Improving a minibinder against a bacterial Holliday junction resolvase

The target is a bacterial Holliday junction resolvase, an enzyme that cuts four-way DNA junctions.

Target sequence: MAKGNYYKYKTKKFFEEQGYSVDFLERTYRVYAKGKLIPVKKDVFASDVLAMGNGEIIFVQVKGGKSTTGINIKKAIEEFNKYPFPDYVKRIIVIWRERAREPELLEVNNETLNTTTGNT

Starting design: MSVKEIKKFISSLNFENPKQYKIAIRELAEKFKTSKSKKDDNMLFRMFKSLVKKYPDIFIELMLDEAQ

The two are predicted to dock like this:
Amino acid sequence: MAKGNYYKYKTKKFFEEQGYSVDFLERTYRVYAKGKLIPVKKDVFASDVLAMGNGEIIFVQVKGGKSTTGINIKKAIEEFNKYPFPDYVKRIIVIWRERAREPELLEVNNETLNTTTGNT
Amino acid sequence: MSVKEIKKFISSLNFENPKQYKIAIRELAEKFKTSKSKKDDNMLFRMFKSLVKKYPDIFIELMLDEAQ
Repeated sequence: MAKGNYYKYKTKKFFEEQGYSVDFLERTYRVYAKGKLIPVKKDVFASDVLAMGNGEIIFVQVKGGKSTTGINIKKAIEEFNKYPFPDYVKRIIVIWRERAREPELLEVNNETLNTTTGNT
Repeated sequence: MSVKEIKKFISSLNFENPKQYKIAIRELAEKFKTSKSKKDDNMLFRMFKSLVKKYPDIFIELMLDEAQ
């Protein structure tokens, strides 16, 4: 069912309760396939959510349920680091662990990418 | 620039011009850092979101330019 949407909604409420303005960063793209334009949904800059408030601009990835494994979190960091985000924005992975009342927040920095890619 | 001036600037943009887009994004970000009004925060949020979602390729180009 819509478990991914559930965690995105929980994340939206979490930031809104702290005074942020929040919206989802889904965009419909059209691609040519078999001679037709076909709509495709895609996250913008590897982000599920945009949150802005308290002087901060935050691009957010949301992980919950089975997607909270260390491998999936490392992949999320790698997805963020495909883009050279400007210094005036934050990149946060929001992690909803099972039975947690509040999410875990992981801020992604350029040094986090360097550490992750050093595994090869 | 004031929030109202930024709004007017953005409404008149040629969205294919990366220089004007870059100015708009920077003005929004700088204004947001110093904003003390929820009303202004909401206006700045809608404008920033619109630029990022509508023209993601230009935002990527801007990011690459600033990384230099």

The 68-residue binder lays helix 3 across the target's strands, touching target S21 to D23, L50, M52, I57 and F59. Helix 2 reaches the target's M52 to I57 stretch and Y88, while helix 4 meets target F45 and the Y83 to P86 loop. The target and the starting design each have an F45 and an F59; substitutions always refer to the binder. All structures and binding changes here are computed, with none measured in a laboratory. Each round modifies the working design, the best one so far.

Round 1. Problem: With F to R at position 32 and Y to E at position 55, is predicted binding stronger or weaker than the working design's? Solution: Much weaker. Binder F32, in helix 2, rests on target M52, G53, G55, E56 and I57, while loop residue Y55 has no steady contact. The variant cannot be placed reliably. Arginine may suit that largely nonpolar patch poorly, but either substitution could be responsible.

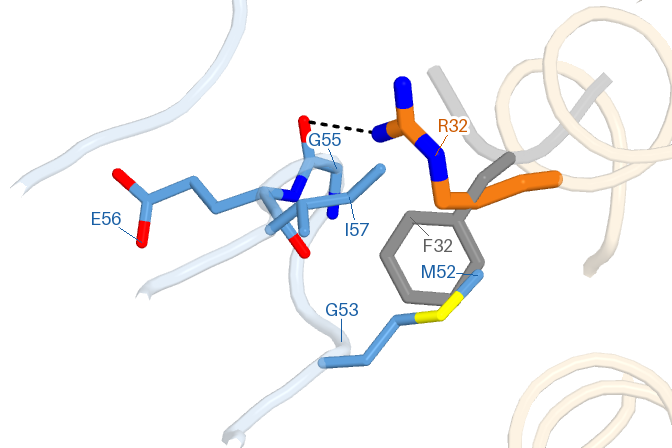
F to R at position 32 beside target M52, G53 and I57, with the old side chain gray, the new one orange and target residues blue. In every panel, a dashed line is a polar contact in that particular model; the text counts only contacts that most of the models share.

Round 2. Problem: How do A to V at position 29 and F to Y at position 45 affect modelled binding? Solution: The variant binds more weakly in the model. Binder V29 still touches target Y88. In helix 3, binder Y45 keeps the phenylalanine's contacts and adds a hydrogen bond to the target's D23 backbone. However, binder F48 leaves target F59, and binder K53 loses its backbone hydrogen bond to target R27, which may outweigh the gain.

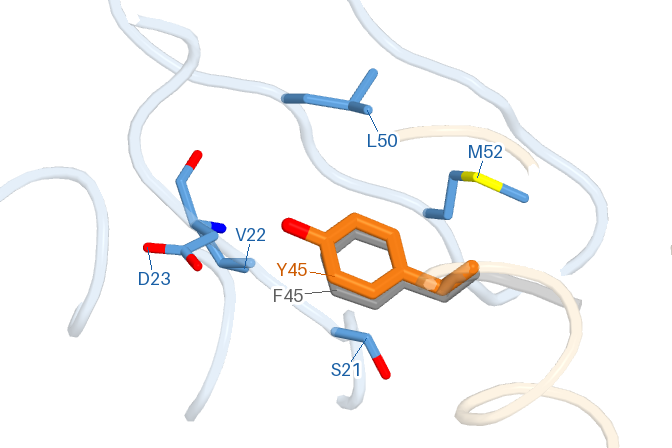
F to Y at position 45, with target S21, V22, D23, L50 and M52.

Round 3. Problem: What are F to K at position 32, F to V at position 45 and K to S at position 49 likely to do to binding? Solution: They are predicted to diminish it. Binder K32 keeps only target M52 and G53, and V45 no longer reaches target D23. Binder S49 trades a salt bridge to D23 for a hydrogen bond and loses target L50. Thinner packing across several sites is a plausible cause.

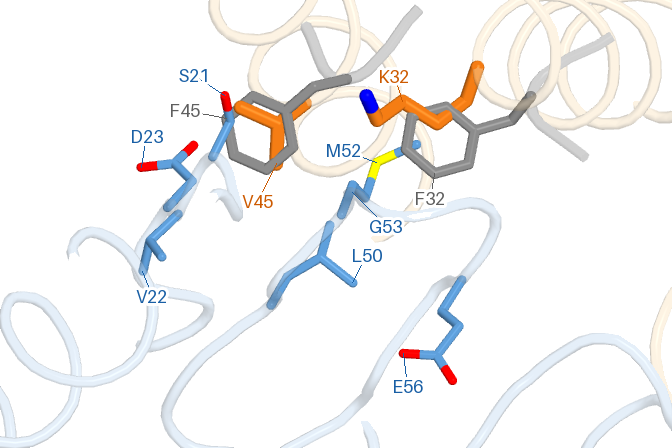
F to V at position 45 and F to K at position 32, near target D23, L50, M52 and G53.

Round 4. Problem: Would one predict poorer binding from K to Q at position 38 and V to F at position 52? Solution: Yes, the predicted binding is far weaker. Both lie in helix 3, where K38 has no steady contact and V52 nestles against target F45 and F59. No dependable complex emerges, perhaps because a third ring crowds those two.

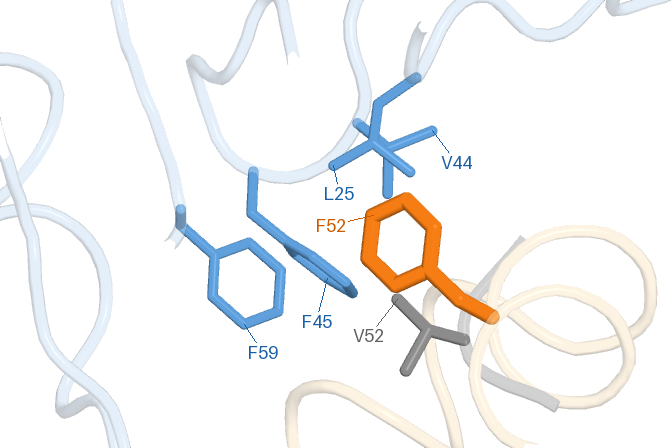
V to F at position 52, laid onto the earlier design's pose, with target L25, V44, F45 and F59.

Round 5. Problem: Would you expect F to S at position 45 and K to E at position 53 to destabilise the complex? Solution: Yes, it is predicted to be less stable, and its geometry is uncertain. Serine offers little to cover target L50 and M52. Glutamate reverses the charge of a lysine that lies on target L25 and hydrogen-bonds to the target's F24 backbone. Either could hurt.

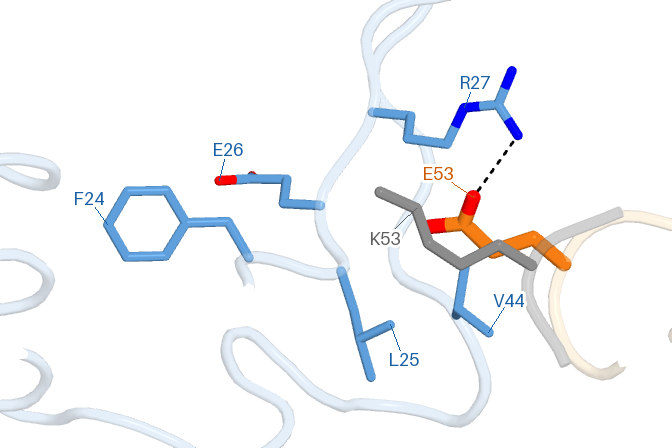
K to E at position 53, with target F24, L25, E26 and R27.

Round 6. Problem: Does a variant with F to V at position 45, K to A at position 49 and I to Y at position 60 outperform the working design? Solution: No, predicted binding is about on par. Binder V45 retains the ring's partners, while A49 touches target D23 without a salt bridge. In helix 4, Y60 keeps target F45 and Y83, adds P84 and F85, and hydrogen-bonds to the P84 backbone. Helix 2 loses some contacts, so gains and losses may cancel.

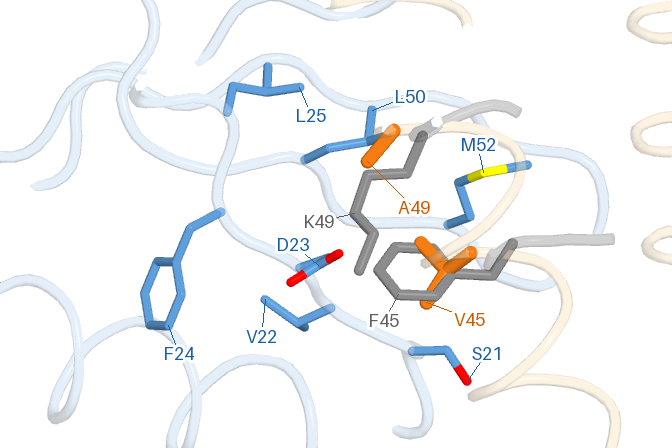
F to V at position 45 and K to A at position 49, with target D23, L50 and M52.

Round 7. Problem: With F to L at position 45 and P to L at position 56, is predicted binding stronger or weaker? Solution: Weaker, with no trustworthy placement. Binder P56, at the start of helix 4, touches target R27, Y29 and F45. Replacing its rigid ring may disturb that turn, although the leucine on the target's strands could also contribute.

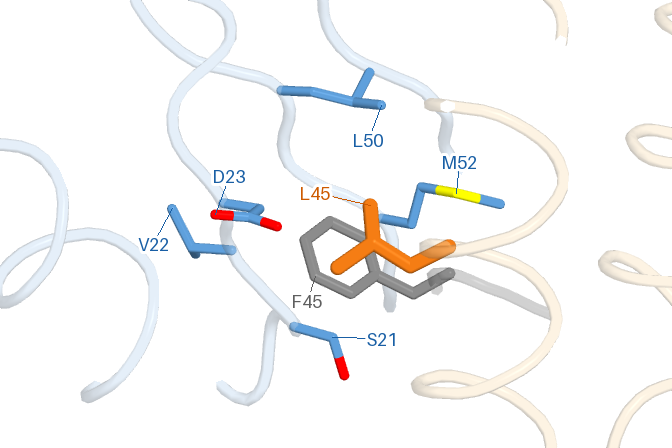
F to L at position 45, with target S21, V22, D23, L50 and M52.

Round 8. Problem: How does the variant with K to Y at position 33 and K to Y at position 54 compare? Solution: It is predicted to bind more weakly. In helix 2, Y33 adds target G55, E56 and I57 and a hydrogen bond to the target's Y88 backbone. Binder Y54 only grazes target R27, losing the lysine's backbone hydrogen bond. That loss may matter, but the added contacts leave the result hard to explain.

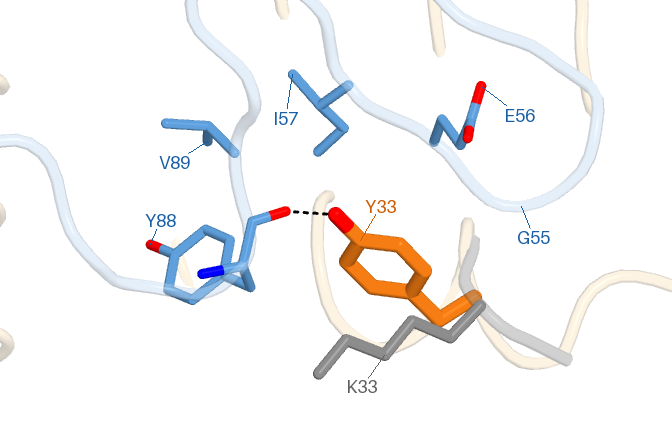
K to Y at position 33, with target G55, E56, I57 and Y88.

Round 9. Problem: What are F to V at position 45 and K to R at position 53 likely to do to binding? Solution: They are predicted to diminish it. Valine shrinks the side chain over target L50 and M52, while arginine keeps the positive charge beside target L25. The variant has no reliable pose, so contacts cannot settle the cause.

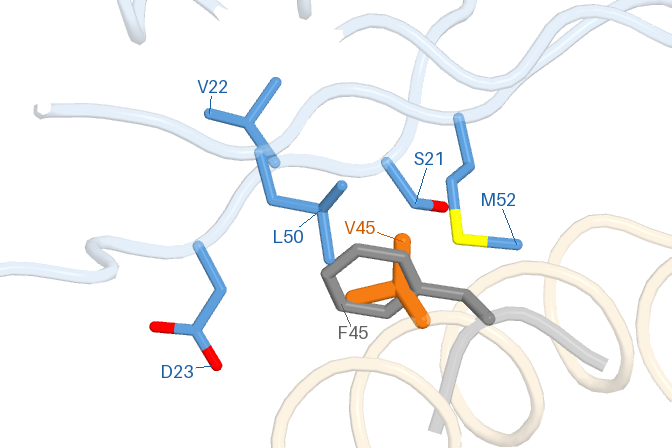
F to V at position 45, with target S21, V22, D23, L50 and M52.

Round 10. Problem: Would one predict poorer binding from F to L at position 32, K to W at position 49 and F to V at position 59? Solution: Yes, much poorer binding is expected, and the docking is uncertain. Besides altering helix 2, the variant replaces the salt bridge partner of target D23 with a bulky ring and shrinks the helix 4 residue lying on target F45 and F59. Crowding and lost packing are both possible.

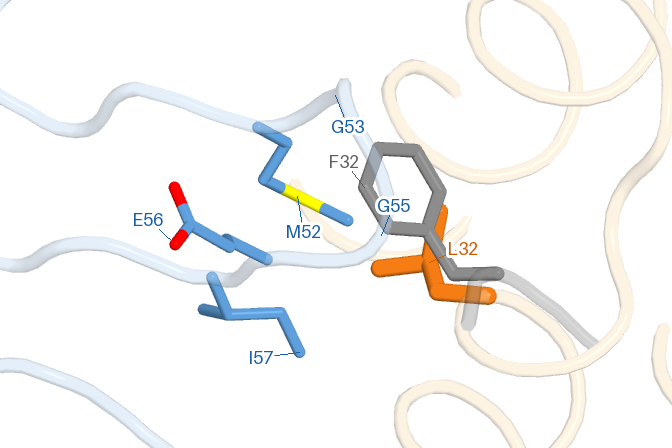
F to L at position 32, with target M52, G53, G55, E56 and I57.

Round 11. Problem: Would you expect I to T at position 60 and E to V at position 66 to destabilise the complex? Solution: Yes, lower stability is predicted. The smaller, more polar T60 loses target F45 and Y83, and V66 gives up a faint touch on target P86 and Y88. Binder P56 also leaves target F45, suggesting that helix 4 needs its nonpolar packing.

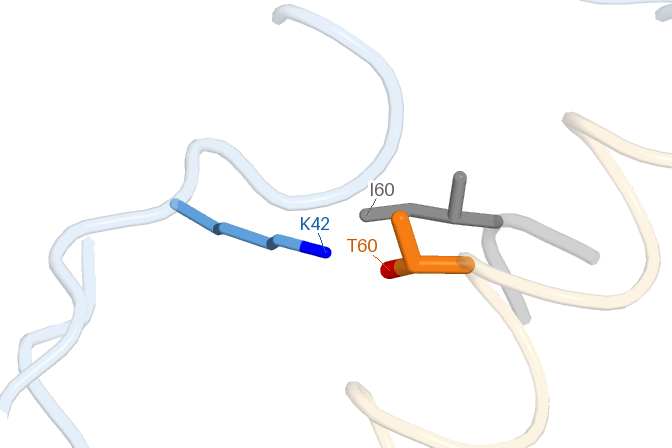
I to T at position 60, with the old binder laid onto the new pose and target K42 drawn.

Round 12. Problem: Does a variant with F to V at position 45 and I to K at position 60 outperform the working design? Solution: No, its predicted binding is far worse, with no convincing pose. Valine at 45 was tolerated in round 6, so suspicion falls on placing a charge against target F45 and Y83, though lysine is not tested alone.

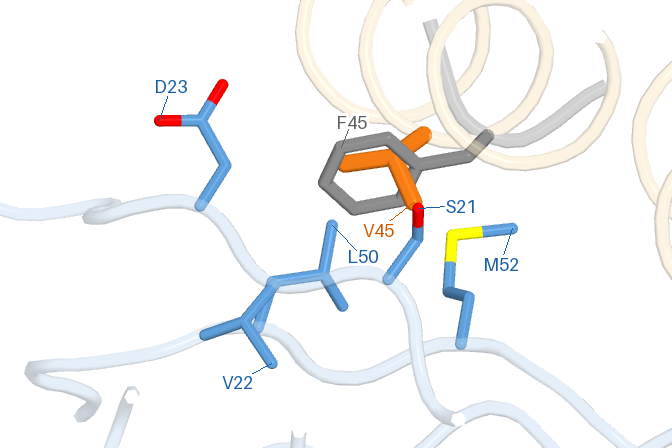
F to V at position 45, with target S21, V22, D23, L50 and M52.

Round 13. Problem: With F to S at position 32 and I to Y at position 60, is predicted binding stronger or weaker? Solution: Stronger, and both substitutions enter the working design. Binder S32 merely brushes target M52, G55 and I57, while Y60 lies on target F45 and Y83. Tyrosine may suit those aromatic neighbours, but the contact losses leave the gain unexplained, and neither substitution earns sole credit.

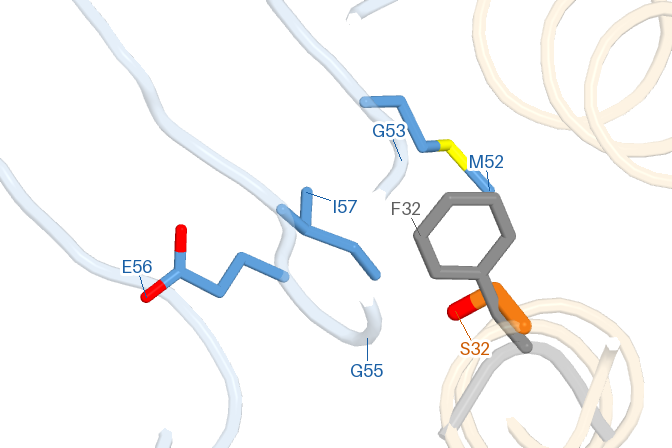
F to S at position 32, with target M52, G53, G55, E56 and I57.

Round 14. Problem: How do F to L at position 48, F to Y at position 59 and L to E at position 64 affect modelled binding? Solution: It becomes much weaker in the model. Binder L48 and Y59 both lose target F59, E64 loses a slight touch on target P84, and binder M63 leaves target F45. Despite new contacts elsewhere, loosening this aromatic cluster appears costly.

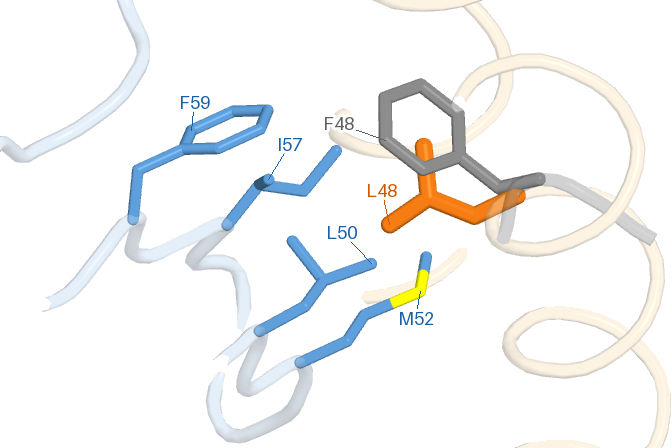
F to L at position 48, with target L50, M52, I57 and F59.

Round 15. Problem: What are F to V at position 45, V to F at position 52 and K to Y at position 53 likely to do to binding? Solution: They are predicted to diminish it greatly, and no reliable pose is found. Rings replace the valine on target F45 and the lysine on target L25. Round 4 shares phenylalanine at 52, again suggesting crowding.

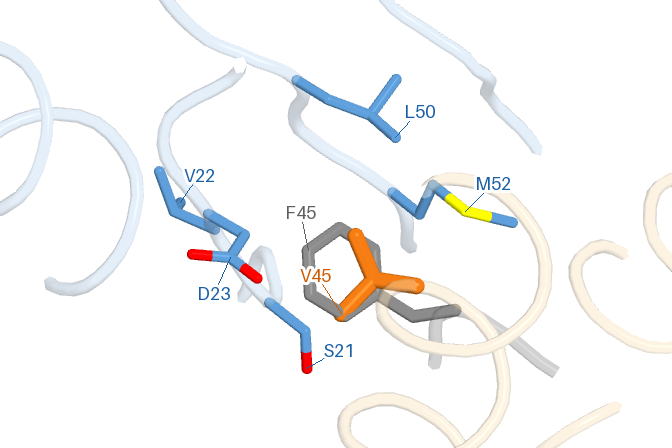
F to V at position 45, with target S21, V22, D23, L50 and M52.

Round 16. Problem: Would one predict poorer binding from V to I at position 52 and K to R at position 53? Solution: No, comparable binding is expected, and the working design stays. Binder I52 adds target F59 to F45, and R53 keeps target L25 while gaining a backbone hydrogen bond to R27. Binder F48 loses target L50, possibly offsetting these gains.

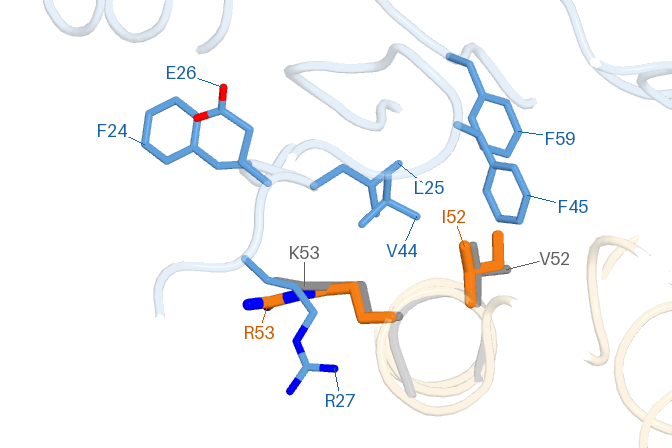
K to R at position 53 and V to I at position 52, with target L25, R27, F45 and F59.

Round 17. Problem: Would you expect R to K at position 46 and L to K at position 64 to destabilise the complex? Solution: No, it is predicted to be stabilised, and both are carried forward. Position 46, in helix 3, still lacks steady contact, and position 64 still only skims target P84. Binder I25, S32 and M63 gain packing on target Y88, M52 and P86 respectively, so the benefit may be indirect.

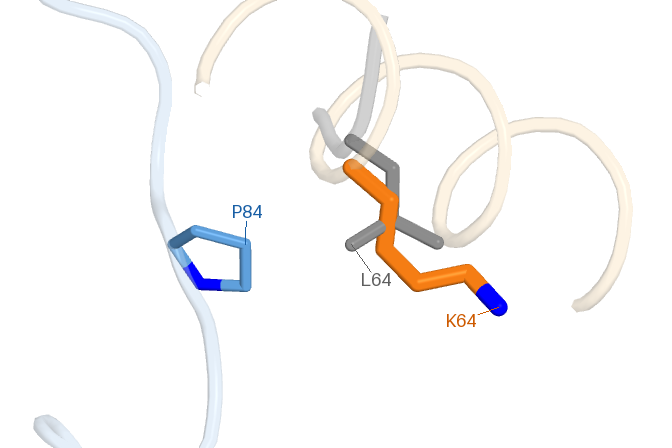
L to K at position 64, with target P84.

Round 18. Problem: Does a variant with F to V at position 45, K to A at position 49 and I to N at position 58 outperform the working design? Solution: Yes, it is predicted to, and all three are kept. Binder V45 holds most of the ring's contacts, A49 gives up the salt bridge to target D23, and N58 has no steady contact. Binder K38 and N42 gain backbone hydrogen bonds to target S21. Smaller side chains may let helix 3 settle closer, though this pair brought no net gain in round 6's different setting.

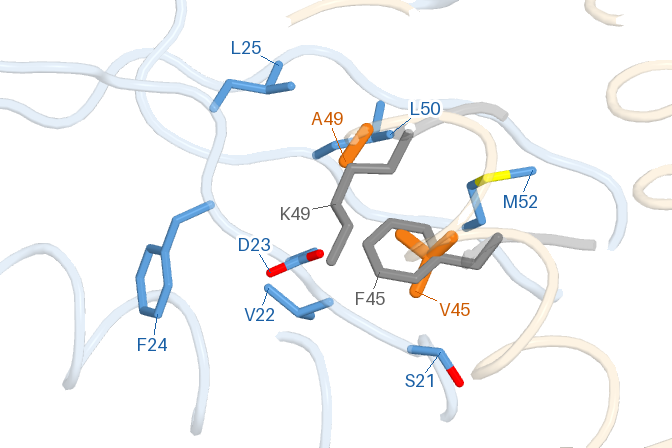
F to V at position 45 and K to A at position 49, with target S21, D23, L50 and M52.

The round 18 design is the best overall, with a confidently modelled interface and far better predicted binding than the start.

Final design: MSVKEIKKFISSLNFENPKQYKIAIRELAEKSKTSKSKKDDNMLVKMFASLVKKYPDNFYELMKDEAQ

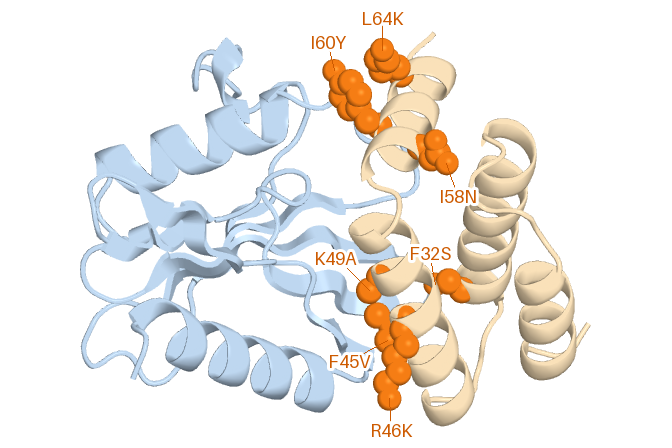
The final complex, with the target pale blue, the binder pale orange and side chains that differ from the start as orange spheres.

The predictions favor a nonpolar core over target F45, L50, M52, I57 and F59, supplied by binder phenylalanines at 48 and 59 and a modest aliphatic residue at 52. Proline at 56, tyrosine at 60 and methionine at 63 also cover target F45, with the last two reaching the Y83 loop. Lysine at 53 suits target F24 to R27, and arginine can be tolerated.

Neither a ring at binder position 32 nor a salt bridge to target D23 appears essential. Valine at 45 holds up only in variants that also carry alanine at 49 and tyrosine at 60. The predictions argue against phenylalanine at 52, threonine or lysine at 60, and disturbing 48, 56 or 59, although each was tested alongside other substitutions.